Reading the interface of a minibinder against a CadC family regulator

An arginine stands on one strand of this target, with a proline, a leucine and a valine nearby, placing a positive charge beside a nonpolar patch. The target is a CadC family transcriptional regulator from Enterobacterales, possibly a single domain of it. All structures and outcomes here are computed, with no affinity measured.

Target sequence: MTQNPRKLDHHLYGYCIGDNLEFRISPALLVNTLTGISIRLRPTMARLLSYILNHSDERMIEDEKIMRDVFENYGLKCNKQRLWQAINSLKKTLAKCGFSRFIIYRVNNNGFLISNVRIGMLLCYALNSSHLEMFETAKPEKHDQQI

Starting binder, 71 residues: MSEKEKEMLKLGREAAKEALEIVKKKRGLENEKIEVFIKITPRKDDDGEEYYFVEVIDKNGNPLVKIFLYE

This is the structural model for those sequences.
Amino acid sequence: MTQNPRKLDHHLYGYCIGDNLEFRISPALLVNTLTGISIRLRPTMARLLSYILNHSDERMIEDEKIMRDVFENYGLKCNKQRLWQAINSLKKTLAKCGFSRFIIYRVNNNGFLISNVRIGMLLCYALNSSHLEMFETAKPEKHDQQI
Amino acid sequence: MSEKEKEMLKLGREAAKEALEIVKKKRGLENEKIEVFIKITPRKDDDGEEYYFVEVIDKNGNPLVKIFLYE
């Protein structure tokens, strides 16, 4: 069932953030595992979160690299003000998901540092045999569609 | 129902399944079969952004997962 790790490409599928927050890259889903409160992020915010988490061990995540790799390479104009707004929006998103601890620090007016949190990478090696369907019954009794 | 609404309902059901599995794993229940109802309603947040609110509810009415599903 498990393939030889040397032959199997491992795939990053998400991150653990502290004790109770998990981020799944596809479908861009941020889950508080204690409360069940979850948020599916818009593409740009998901890229920002993924980028920051992937570089969380760096002394400084440079403004210019974030603006290039999260925004400009995807056709979005970005300056320092847009970056600050995006970072603040990310902090609000984390707080909405129940994570209010201050972890994103400004460094030398040129970047950000991730601290005061444990970040883990979620990797899968034998995905072909994985099975995620654990619903026994998904019967919407009264599907509440207001549209 | 519009094709967009159909797509958002599909995404909501998929997100509900994944979030529930994550919560179950954390609670040591990953081998338990849990019957749930999935309720999906359109909403606006405090900034006026539209989203779908997804609730995953057990047979006793207890909410297990709540998802703010943005496009």

The binder's first helix lies across target Arg24, Pro27, Leu29 and Val31, while its third strand pairs with target Gly36, Ser38 and Arg40. Each round mutates the best design so far, initially this starting binder.

Would switching to A19W+Y70T improve predicted binding? No, it is a large setback, with no reliable pose. Helix residue Ala19 grazes target Leu29, Val31 and Ser38, where tryptophan may not fit. Tyr70, on the third strand, rests against target Ile39 and Arg42 and hydrogen-bonds to Lys96, a reach threonine lacks. Either mutation could be responsible.

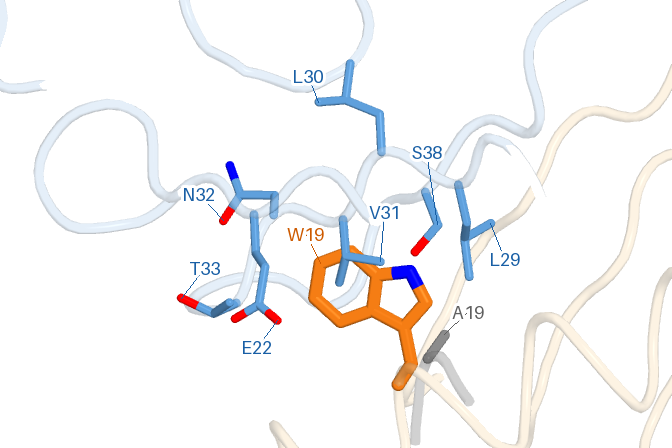
A19W overlaid on the earlier pose near target Leu29, Val31 and Ser38, with the old side chain gray, the new one orange and the target blue. These views use one predicted model apiece and draw its polar contacts as dashes; the text counts only contacts that most of the models share.

Is predicted binding preserved in T41K+L64N? Yes, essentially. Thr41, on the first strand, loses its faint contact with target Gln146, while Asn64 brushes target Thr35 and Gly36 as leucine did. The pose shifts and binder Arg27 loses its hydrogen bond to target Leu34, at no evident net cost.

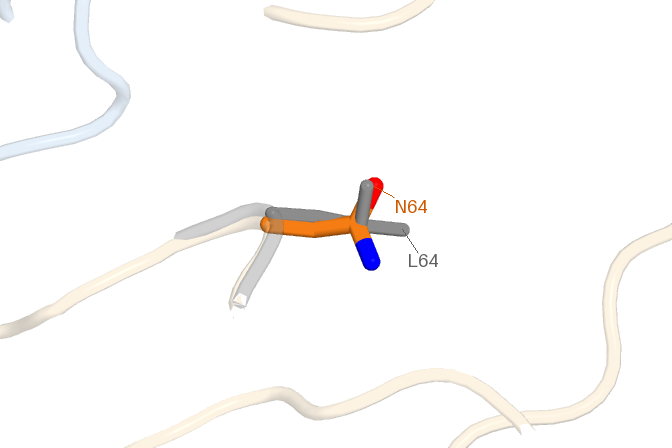
L64N, with no target residue near enough to draw.

Is K66T a good or bad idea for binding? Neither; the prediction holds steady. This third-strand position bonds to target Gly36 and Ser38 through its backbone, which threonine does just as lysine did.

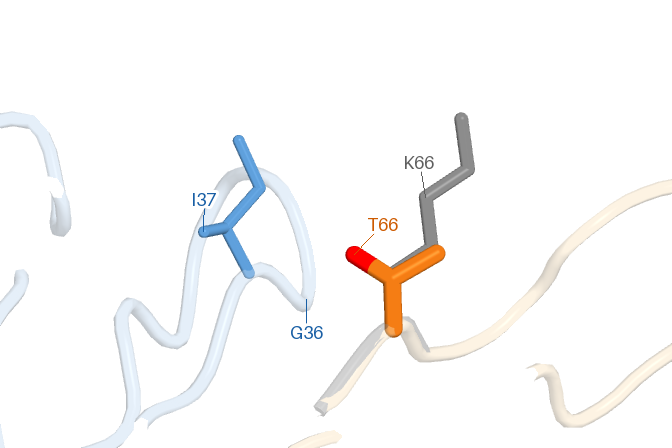
K66T beside target Gly36 and Ile37.

Does E5K hurt or help predicted binding? It hurts, badly. Glutamate and lysine both touch target Ile147 from early in the first helix, so the contacts offer no explanation. The charge reversal may be unfavorable.

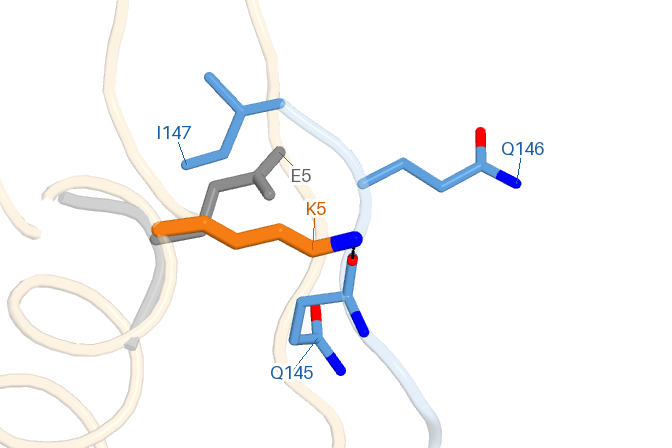
E5K near target Gln145, Gln146 and Ile147.

True or false: L64F changes predicted binding very little? True. The pose shifts, but phenylalanine only skims target Thr35 and Gly36, as leucine did, so the ring finds no new surface to cover.

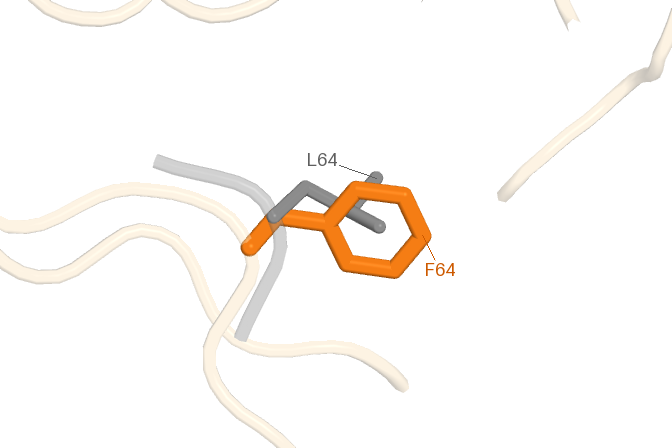
L64F, with no target residue within drawing range.

Would adopting K17H improve predicted binding? No, it is a lateral change. Lys17, in the first helix, leans on target Phe135, whereas histidine has no lasting contact in the shifted pose. That contact seems dispensable.

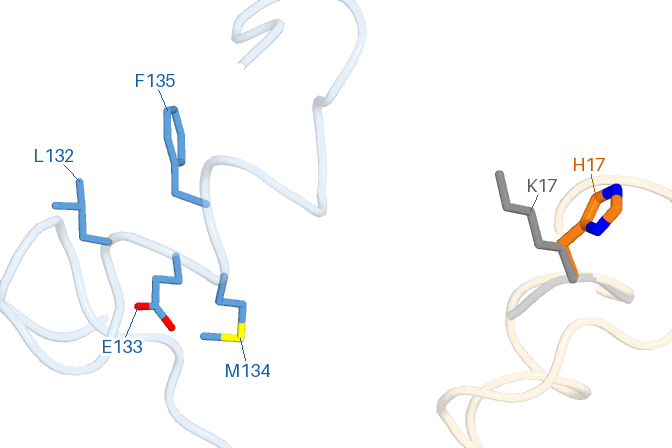
K17H near target Met134 and Phe135.

Does predicted binding survive L64G? No, it is greatly reduced. The pose moves, yet the faint contacts with target Thr35 and Gly36 remain. Since asparagine and phenylalanine are tolerated here, glycine's flexibility may be unsettling the binder's third strand.

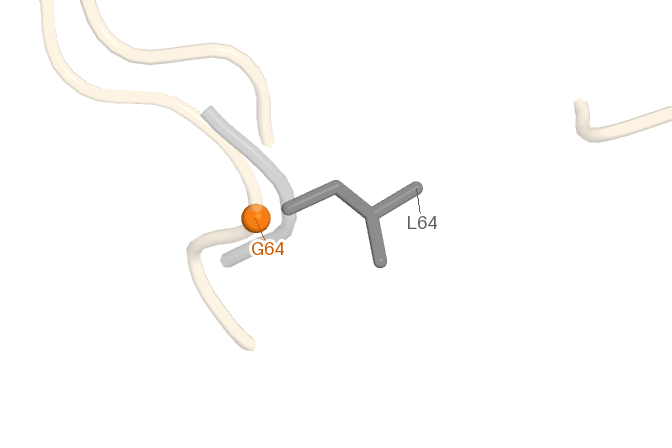
L64G, with no target residue close enough to show.

Is E5L+A19D a good or bad idea? Bad; predicted binding drops sharply and no dependable pose emerges. Leucine replaces the glutamate that touches target Ile147, and aspartate brings a charge toward target Leu29 and Val31. Burying that charge could be costly, but neither mutation is tested alone.

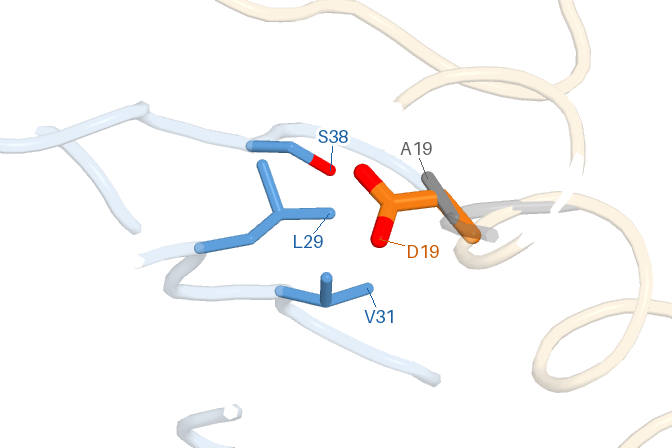
A19D overlaid on the earlier pose beside target Leu29, Val31 and Ser38.

Does V65A help or hurt predicted binding? It hurts greatly. Val65 lightly touches target Gly36 and Ser38, while alanine reaches only Gly36. The pose shifts, and binder Phe68 gains contact with target Ile37. Valine favors strands more than alanine does, so it may support the pairing edge.

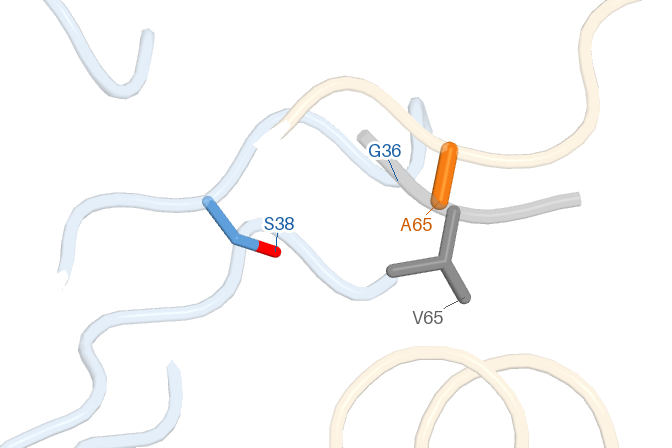
V65A beside target Gly36 and Ser38.

True or false: T41E+E49D leaves predicted binding nearly unchanged? False; it improves, and both mutations are carried forward. Position 41 loses its slight contact with target Gln146. On the second strand, Glu49's salt bridge to target Arg42 dwindles to a glancing touch with the shorter aspartate. The pose shifts, but these losses do not explain the gain, and neither mutation can be credited alone.

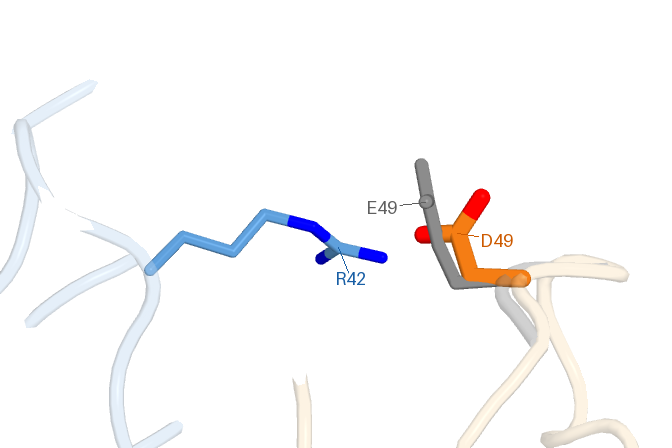
E49D beside target Arg42.

Would adding A15I improve the prediction? No, it is a sideways move. Helix residue Ala15 touches target Leu29, and isoleucine reaches Pro27 as well. Binder Glu18 meanwhile stops packing against target Arg24, which may offset the added contact.

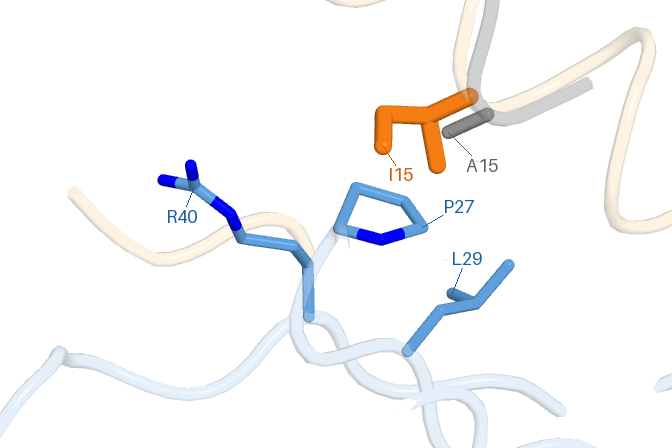
A15I near target Pro27, Leu29 and Arg40.

Is predicted binding preserved in E18I? Preserved and improved, so this mutation joins the best design so far. Glu18 lies against target Arg24, Pro27 and Leu29 and forms a salt bridge with the arginine. Isoleucine keeps all three neighbors and probably suits the nonpolar patch better. In the shifted pose, binder Glu21 takes over the salt bridge, and binder Leu11 meets target Pro27 and Arg40.

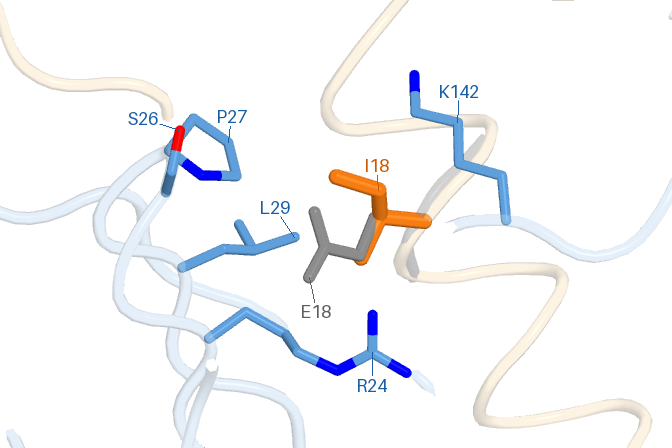
E18I near target Arg24, Pro27 and Leu29, with the old binder overlaid on the new pose.

Is I18R a good or bad idea? Bad; predicted binding falls steeply, with no trustworthy pose. Isoleucine's packing against target Arg24, Pro27 and Leu29 is exchanged for a long, positive side chain, which Arg24 would plausibly repel.

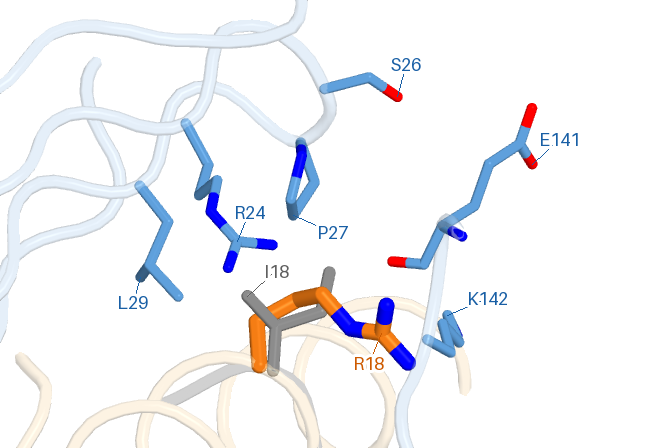
I18R overlaid on the earlier pose near target Arg24, Pro27 and Leu29.

Does E14W+E71D hurt or help predicted binding? Neither. In the helix, tryptophan covers target Ser26 and Pro27, where glutamate only grazed Pro27. At the binder's end, Asp71 loses Glu71's backbone hydrogen bond to target Arg40, while binder Asp49 gains a salt bridge to target Arg42. These changes may cancel, or each may matter little.

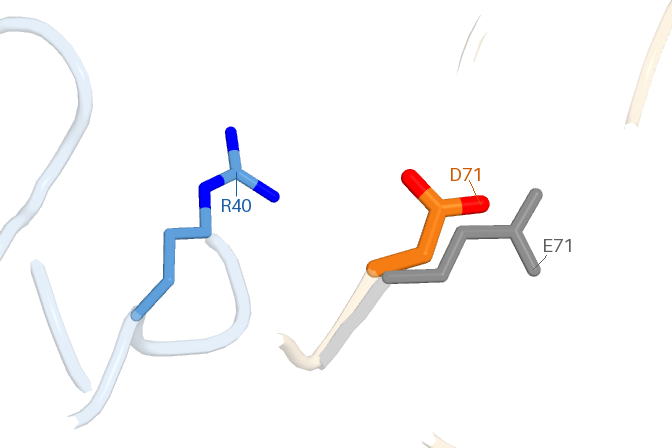
E71D beside target Arg40, with the old binder overlaid on the new pose.

True or false: E14D has little effect on predicted binding? True. The shorter acid gives up a faint contact with target Pro27, suggesting that position 14 lies at the rim of the interface.

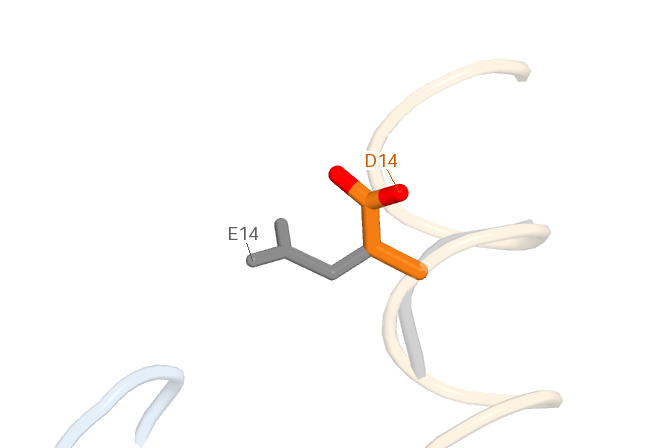
E14D, with the old binder overlaid on the new pose and no target residue near enough to draw.

Would taking up K17L+I34V improve predicted binding? No, it stays about level, although the pose shifts. Neither helix position 17 nor loop position 34 holds a steady target contact before or after, so there is apparently little to lose.

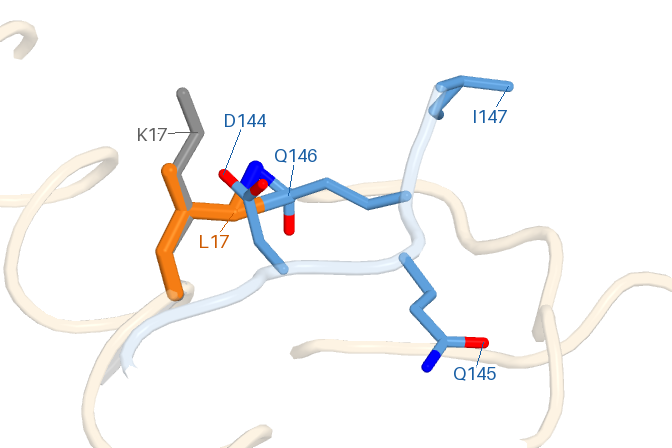
K17L near target Asp144, Gln145, Gln146 and Ile147.

Is predicted binding maintained in I22H+E35Q? No, it is reduced. The binder's helix residue Ile22 nestles against target Glu22, Arg24, Val31 and Thr33. Histidine hydrogen-bonds to the first two but loses the others, and loop position 35 trades a faint touch on target Gln146 for one on Glu136. As the pose shifts, binder Lys17 meets target Phe135 and binder Lys26 leaves target Leu34. Lost nonpolar packing is a plausible cause, though I22H is not isolated.

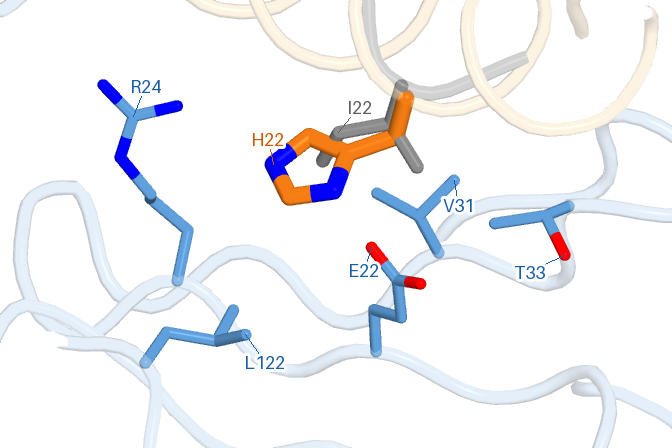
I22H near target Glu22, Arg24, Val31 and Thr33, with the old binder overlaid on the new pose.

Is I18L+E71S a good or bad idea? Neither, really; predicted binding holds. Leucine covers target Arg24, Pro27 and Leu29 as isoleucine does, while Ser71 loses the backbone bond to target Arg40. Binder Asp49 gains a salt bridge to target Arg42, but Glu21 loses its own to target Arg24, and binder Leu11 and Lys26 slip off target Pro27 and Leu34. Either aliphatic residue seems to serve at position 18.

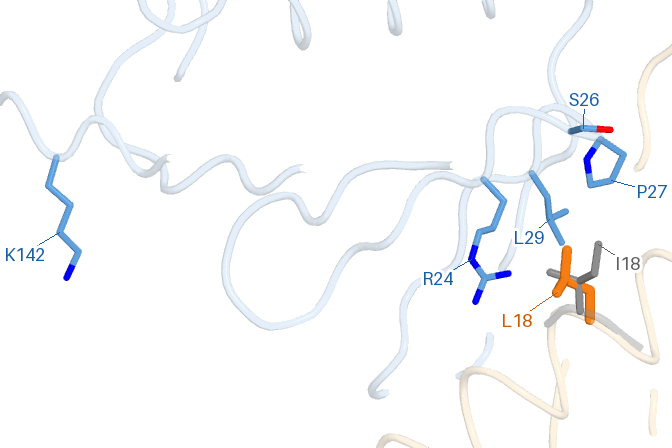
I18L near target Arg24, Pro27 and Leu29.

The best design overall is E18I+T41E+E49D. Its modelled interface is confident, and its predicted binding is far better than the starting binder's.

Final sequence: MSEKEKEMLKLGREAAKIALEIVKKKRGLENEKIEVFIKIEPRKDDDGDEYYFVEVIDKNGNPLVKIFLYE

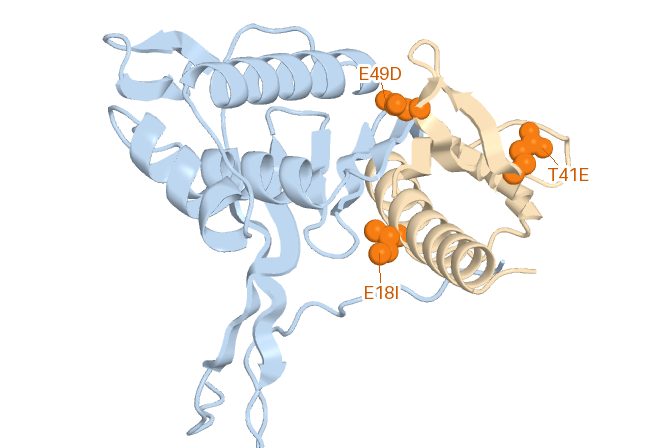
The final complex, with the target pale blue, the binder pale orange and the side chains changed from the start as orange spheres.

The predictions favor a binder that combines strand pairing with a largely nonpolar helix face. Binder positions 66, 68 and 70 make backbone bonds to target Gly36, Ser38 and Arg40, with Phe68 and Tyr70 resting on target Ile39. Position 66 accepts lysine or threonine, but the strand fares best keeping Val65 and avoiding glycine at 64.

On the helix, the predictions favor isoleucine, or probably leucine, at binder position 18 against target Arg24, Pro27 and Leu29, and strongly disfavor arginine there. Binder Leu11, Ala15 and Ile22 extend that packing, while Glu21 offers Arg24 a charge partner and Lys26 bonds to target Asp19 and Asn20. Glu41 and Asp49 are favored as a pair, for unclear reasons, and lysine at position 5 is best avoided. Keeping Ala19, Ile22 and Tyr70 is prudent, though the evidence comes only from paired mutations. Binder positions 14 and 17 tolerate varied side chains with little predicted effect.